Side-chain swaps in a minibinder against a bacterial ABM domain-containing protein

Target, a bacterial ABM domain-containing protein: MAIVVKYDVQGMDASRYDEIIRQLAAIGQGEPDGRMYHICYGDSERLQVIDVFEDYDRLNAFGQQLLPILQRLGIEVQPEAIEVYNIIEGRAD

Starting binder: SSADRERFELMMRMYEVLYRAAQEPDGPEEALASLRESARDYSSETVEALSDAAENFAELAREAGDEDLAELFESAREILAEILEERRQ

Predicted complex (target, then binder):
Amino acid sequence: MAIVVKYDVQGMDASRYDEIIRQLAAIGQGEPDGRMYHICYGDSERLQVIDVFEDYDRLNAFGQQLLPILQRLGIEVQPEAIEVYNIIEGRAD
Amino acid sequence: SSADRERFELMMRMYEVLYRAAQEPDGPEEALASLRESARDYSSETVEALSDAAENFAELAREAGDEDLAELFESAREILAEILEERRQ
């Protein structure tokens, strides 16, 4: 069962987001196993993130790598995990 | 499932609580006592999942050079393992 994670991030601007991405990549978690989608959206001063994971095992594994990075950077999140009912892919030319 | 969601949320909360507790003089002992009391109400499957996460958090803290935080998560792992052992008796 795929899982949508809605991160409720406080005060994440583009520089903080980019730093999280750099630190994840540095530990081999730039493209974590089982994350199907990563969507960062919003104003560059107040970015939000939605991830989709293929299951809770993959979500938990990634979360354990992410949490220490967020804490060291002083970034507070309130993640909400919601089970996916359906995913429909768009078409690309 | 709702149980999987609750385990995810508990893992996240455990990390946040213990990380903050490590920054206060009496915080670690208070946080570990609270973990022990709360974990008595969790299913064995949940306690095992939290124990595994605590082990991983301890490893990550050691890799980052934060020995106090690593020791705190190792103590958390030990408490959770003790609860599992008590349940087998």

All structures and outcomes here are computed predictions rather than measurements, and real binding may differ.

1. Relative to the starting design, R5W is predicted to leave association with the target about the same. In the binder's first helix, Arg5 only grazes target Tyr56 and Ala81, whereas tryptophan lies against both and reaches Pro79 and Glu80. Binder Phe8, however, loses its own contacts with target Tyr56 and Ala81, so the new ring may largely take over surface that was already covered. Arg5 stays.

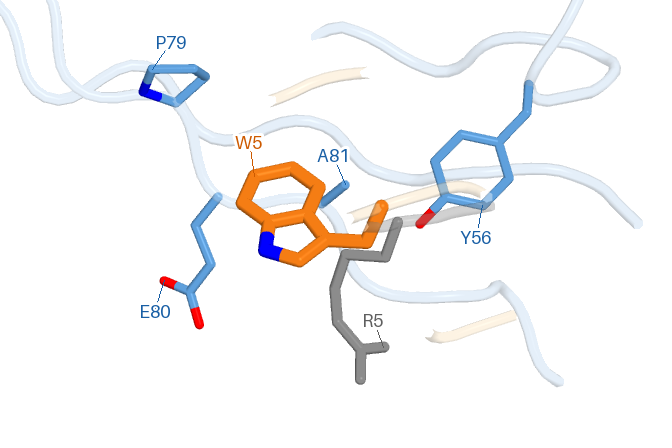
R5W beside target Tyr56, Pro79, Glu80 and Ala81, with the old side chain gray, the new one orange and the target's residues blue. In every panel, a dashed line is a polar contact in that particular model; the text goes by what most predictions agree on, which may be fewer bonds.

2. With D4R and M11L, the binder is expected to bind far less tightly than the starting design. Binder position 4 still rests on target Tyr56, though its charge is reversed. Leu11 keeps the methionine's contact with target Gln64 and adds Asn60. These contacts do not explain the drop, and this variant cannot separate the two swaps. Neither is kept.

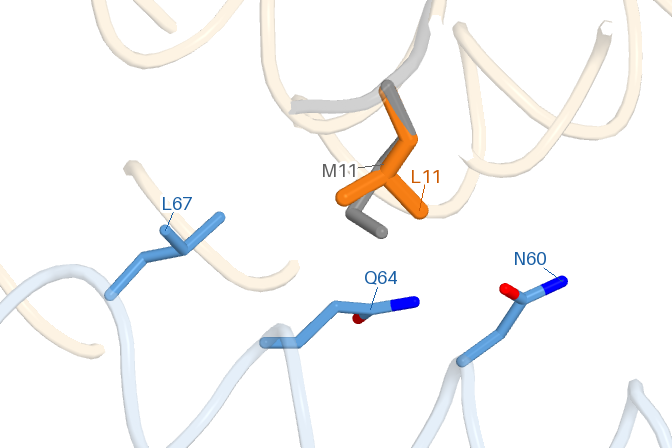
M11L with target Asn60, Gln64 and Leu67.

3. With F57H in place, the modelled binder engages the target much worse than the starting design does. Phe57, in the binder's third helix, sits against target Gln64 and Leu67, while the histidine cannot be placed reliably. Its ring is smaller and more polar, which may suit this partly greasy patch poorly. Phe57 stays.

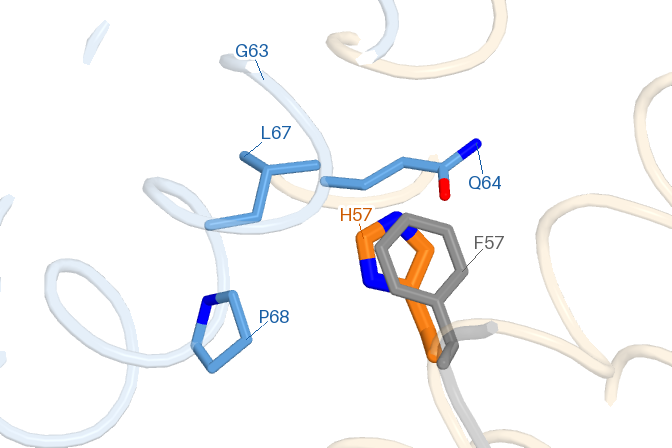
F57H with target Gly63, Gln64, Leu67 and Pro68.

4. With the starting design as the baseline, S1T keeps predicted affinity about level. The binder's first residue makes a backbone hydrogen bond with target Glu83 whether it is serine or threonine. The extra methyl group appears to add nothing to that interaction, and Ser1 is retained.

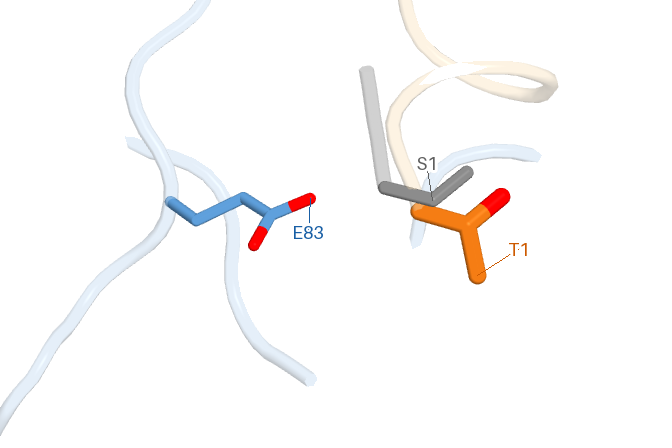
S1T next to target Glu83.

5. Per the model, S2N together with D4E probably enhances recognition of the target over the starting design. Binder Ser2 brushes target Glu83, while Asn2 has no lasting partner. Glu4 leans on target Tyr56 as the aspartate did, although it sits near the like charge of target Glu83. Farther away, binder Ala53 gains contact with target Gln64. The cause of the gain is unclear, and neither swap can be credited alone. Both are carried forward in the best design so far.

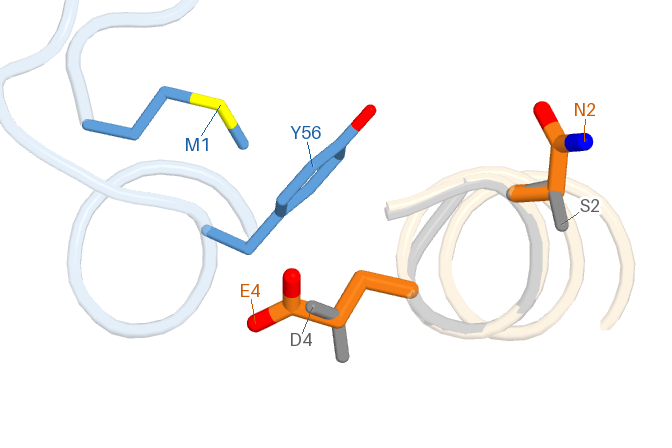
S2N and D4E with target Met1 and Tyr56.

6. In the variant carrying E4D and F57H, interaction with the target is predicted to be strongly disfavoured compared with the best design so far. Beforehand, binder Glu4 touches target Tyr56, and binder Phe57 touches target Gln64 and Pro68. Neither replacement has a dependable position. F57H was very damaging alone in variant 3, so it could account for this loss without help from E4D. Both are discarded.

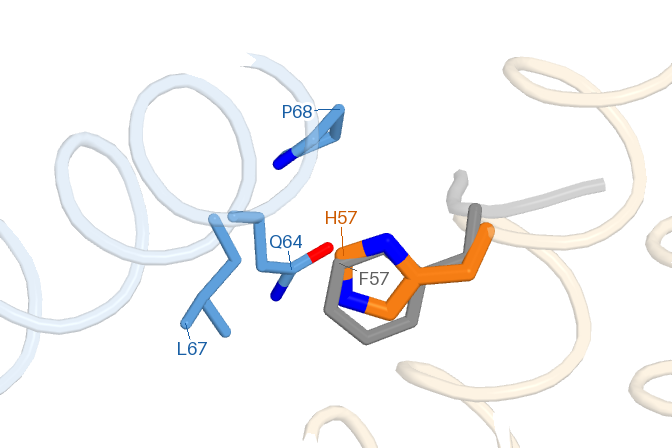
F57H with target Gln64, Leu67 and Pro68.

7. Relative to the best design so far, A49H makes little difference to the computed association. Ala49, in the binder's third helix, has no consistent contact with the target. Histidine reaches target Asn60, which binder Met11 now touches too. Extra contact with this polar residue seems to be worth little, so Ala49 stays.

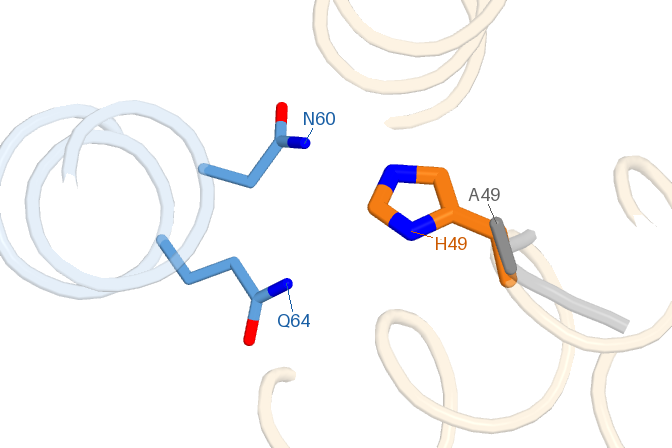
A49H near target Asn60 and Gln64.

8. With F8W, the binder is expected to bind about as tightly as the best design so far. Binder Phe8 nestles among target Tyr56, Leu59, Pro79 and Ala81. Tryptophan retains these partners and extends to target Asn60 and Glu80. The site evidently has room for a larger ring, but phenylalanine may already cover the hydrophobic surface that matters. The swap is not adopted.

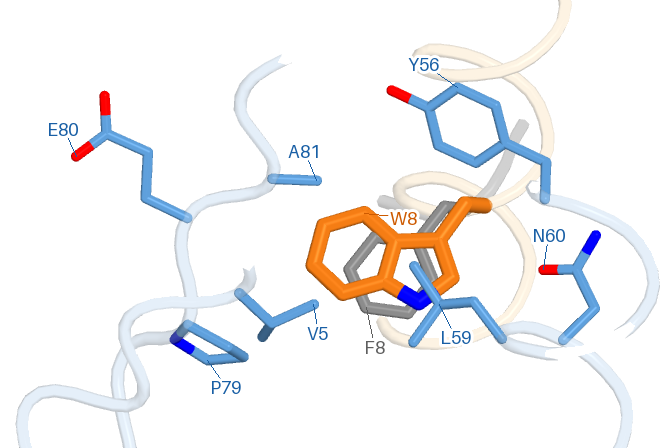
F8W among target Val5, Tyr56, Leu59, Asn60, Pro79, Glu80 and Ala81.

9. With Y15S and F57R in place, predicted engagement of the target is far worse than for the best design so far. Binder Tyr15 spans target Leu67, Pro68 and Gln71, but the short serine scarcely reaches Leu67 and Gln71. Binder Arg57 keeps target Pro68 and forms a hydrogen bond with Gln71, while giving up Gln64. Binder Met11 and Ala53 also lose target Gln64. Removing two aromatic rings plausibly costs more than a hydrogen bond repays, though each swap's share is unknown. Neither is kept.

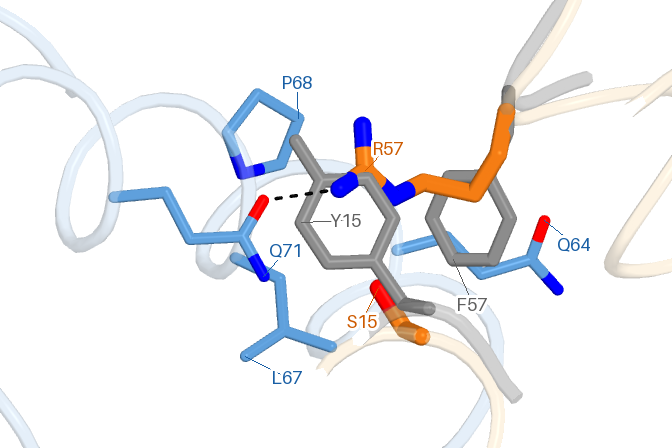
Y15S and F57R with target Gln64, Leu67, Pro68 and Gln71.

10. Taking the best design so far as the baseline, E4L with A53S sharply lowers predicted affinity. Binder Leu4 still meets target Tyr56 and removes the like-charge pairing with target Glu83. Binder Ser53 turns a packing contact with target Gln64 into a hydrogen bond. Both changes look reasonable on paper, so the contacts offer no clear explanation. Glu4 and Ala53 remain.

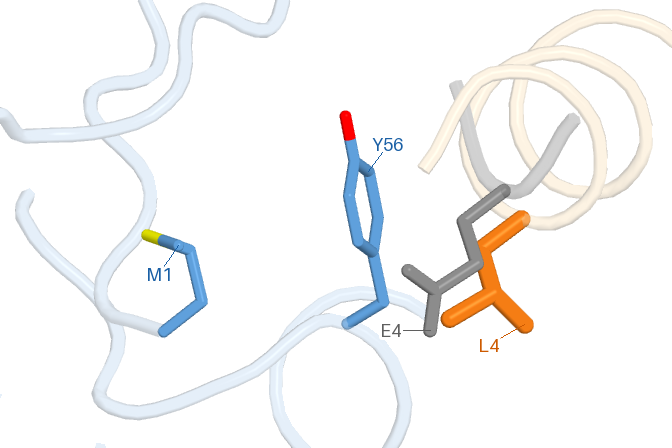
E4L with target Met1 and Tyr56.

11. Per the model, A53E probably impairs recognition severely compared with the best design so far. The methyl group of binder Ala53 fits against target Gln64, whereas the glutamate's placement is uncertain. A long, charged side chain may be hard to accommodate where the third helix approaches the target. A preference for a small nonpolar residue would also fit the serine result in variant 10. Ala53 stays.

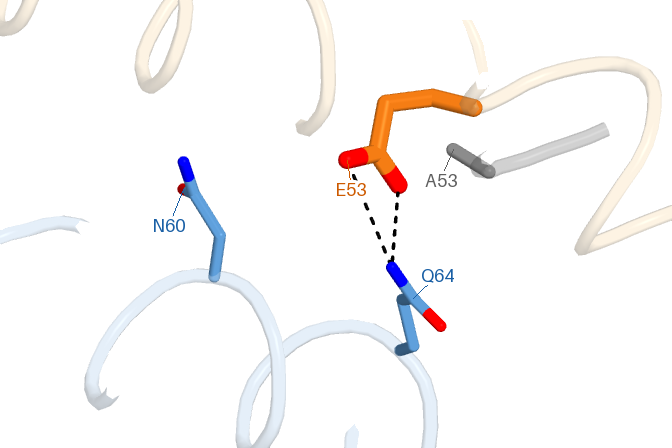
A53E near target Asn60 and Gln64.

12. With F8L and F57M together, interaction is expected to be heavily disfavoured relative to the best design so far. Binder Phe8 normally covers target Tyr56, Leu59, Pro79 and Ala81, and binder Phe57 covers target Gln64 and Pro68. The model settles on no clear arrangement for either replacement. Both are still hydrophobic, which suggests that ring shape or size matters at one or both sites. The phenylalanines are retained.

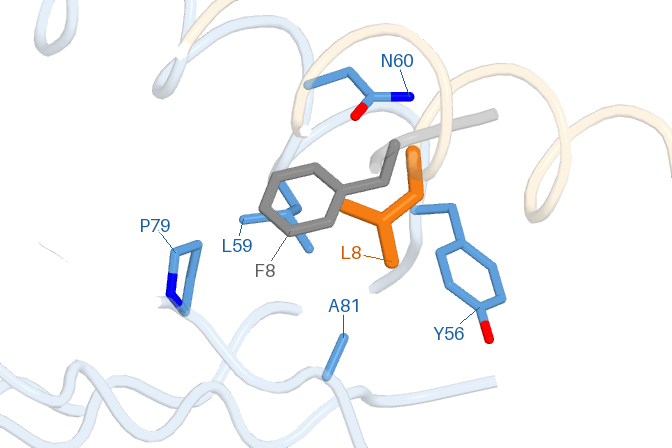
F8L among target Tyr56, Leu59, Asn60, Pro79 and Ala81.

13. Relative to the best design so far, M12V strengthens the predicted association. In the binder's first helix, valine touches the same target residues as methionine, Leu67 and Pro79, while binder Ala53 loses contact with target Gln64. No new partner accounts for the gain. One possibility is that the compact valine fills this hydrophobic spot with less flexibility to surrender on binding. M12V is carried forward with S2N and D4E.

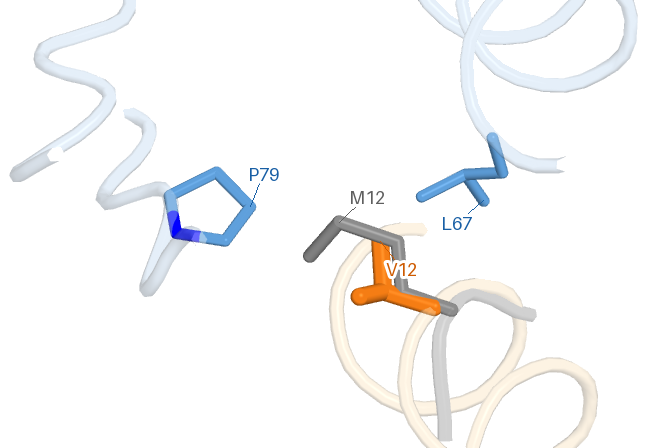
M12V with target Leu67 and Pro79.

14. With M11Q, the binder is expected to bind less tightly than the best design so far. Binder Met11 lies along target Gln64, whereas glutamine hydrogen-bonds to it and touches target Asn60. Binder Phe57 also shifts from target Pro68 to Leu67. An amide must shed water to enter an interface, and the new bond may not cover that cost. Met11 stays.

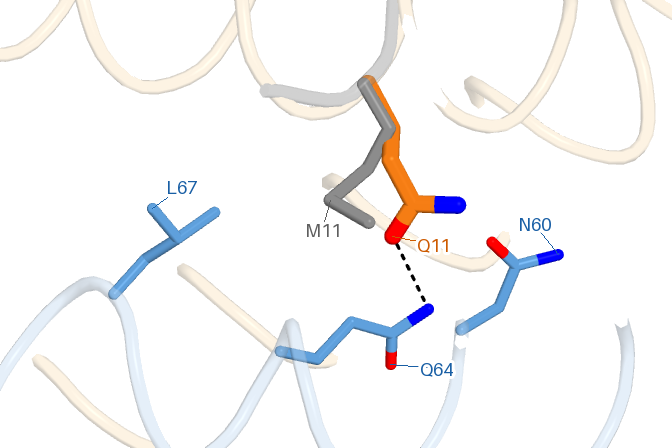
M11Q with target Asn60, Gln64 and Leu67.

15. With Y19W in place, the target is engaged much worse in the model than by the best design so far. Both rings rest on target Gln71 from the binder's first helix, so the contacts leave the loss unexplained. Tryptophan's bulk or the missing hydroxyl could be responsible. Tyr19 is kept, a reminder that aromatic residues are not always interchangeable.

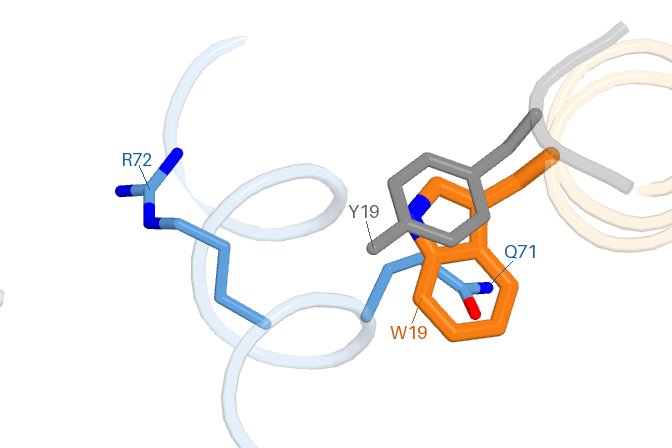
Y19W beside target Gln71 and Arg72.

16. Against the best design so far, M11L holds predicted affinity near baseline. Leucine preserves the contact with target Gln64 and adds Asn60, and binder Ala53 regains target Gln64. Set beside the glutamine result, this suggests that position 11 prefers a nonpolar side chain. It also points to D4R as the likelier problem in variant 2, although the surrounding sequence has since changed. Met11 remains.

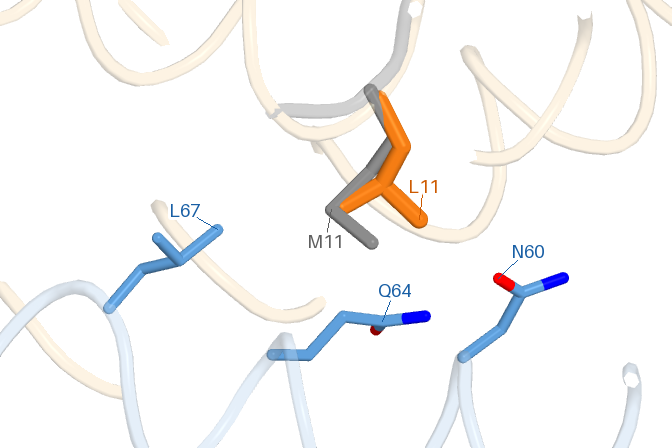
M11L beside target Asn60, Gln64 and Leu67.

17. Per the model, E16Q probably improves recognition over the best design so far. Binder Glu16, in the first helix, only skims target Gln71 and Val77, while glutamine forms a hydrogen bond to the Val77 backbone. The two side chains are similar in size, but the neutral amide can donate a hydrogen bond and the carboxylate cannot. That difference is a likely source of the gain, and E16Q is carried forward.

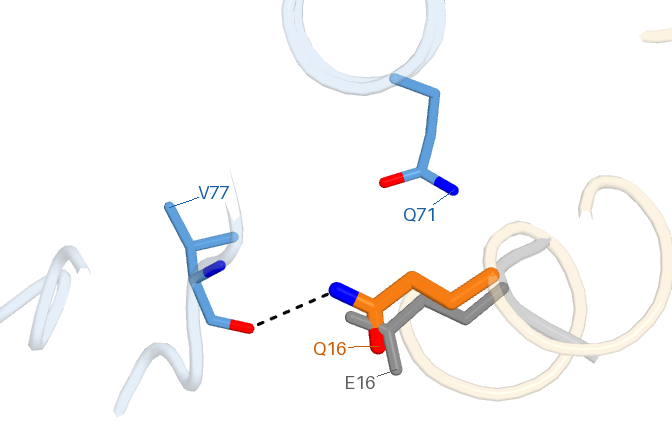
E16Q with target Gln71 and Val77.

18. In the R20P variant, interaction is predicted to be essentially unaffected compared with the best design so far. Binder Arg20 forms a salt bridge with target Glu76, whereas proline makes only glancing contact with target Gln71. Binder Phe57 also loses target Pro68. The salt bridge may contribute little, as is common for charge pairs exposed to water, though the tolerance of proline in a helix is surprising. Arg20 stays.

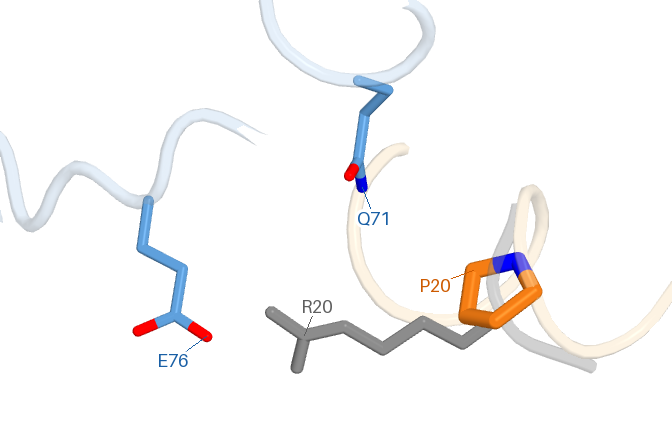
R20P with target Gln71 and Glu76.

19. Relative to the best design so far, V12A with A64V greatly weakens the computed association. Binder Ala12 loses target Leu67 and hardly reaches Pro79, and the hydrogen bond from binder Gln16 to target Val77 disappears. Binder position 64, in the third helix, only brushes target Arg72 with either side chain. The lost contacts suggest that alanine is too small at position 12, but the paired swaps leave that unproven. Neither is kept.

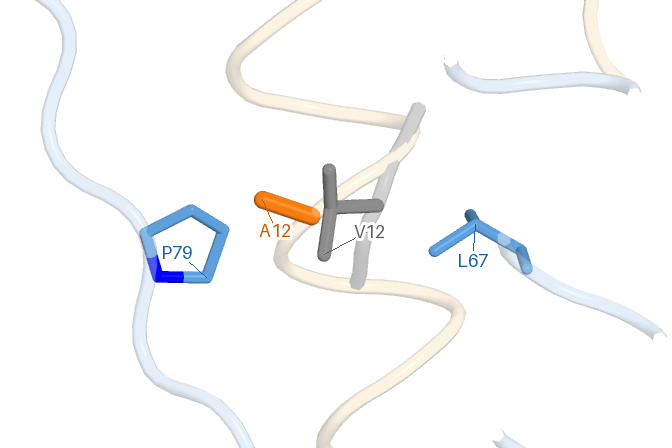
V12A with target Leu67 and Pro79.

The best design overall comes from variant 17 and carries S2N, D4E, M12V and E16Q. It is predicted to bind far better than the starting design, with a confidently modelled interface.

Final binder: SNAERERFELMVRMYQVLYRAAQEPDGPEEALASLRESARDYSSETVEALSDAAENFAELAREAGDEDLAELFESAREILAEILEERRQ

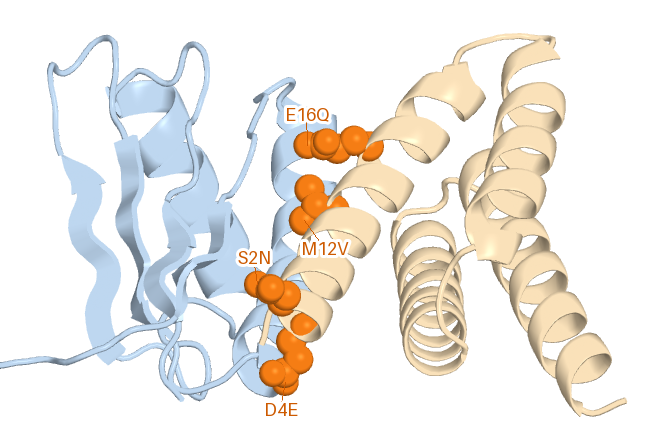
The whole final complex, with the target pale blue, the binder pale orange and the side chains changed by S2N, D4E, M12V and E16Q as orange spheres.

The predictions favor a binder that covers the target's hydrophobic surface with well-fitted side chains, mostly from its first helix. Binder position 8 suits an aromatic ring, phenylalanine or tryptophan, against target Tyr56, Leu59, Pro79 and Ala81. Position 11 suits methionine or leucine against target Gln64, and position 12 favors valine against target Leu67 and Pro79. Binder Tyr15 and Tyr19 continue the packing toward target Gln71, while the third helix supplies Phe57 over target Gln64 and Pro68, with a small Ala53 nearby.

Among polar residues, the predictions favor binder Gln16 for its bond to the backbone of target Val77, and Asn2 with Glu4 as a pair. They disfavor histidine at binder position 57, glutamate at 53, tryptophan at 19 and glutamine at 11. Paired swaps also caution against shrinking positions 12 and 15, removing the ring at 8, or placing arginine or leucine at 4. Extra contacts alone do not reliably raise predicted affinity, and a new hydrogen bond looks most useful where it leaves the nonpolar packing intact.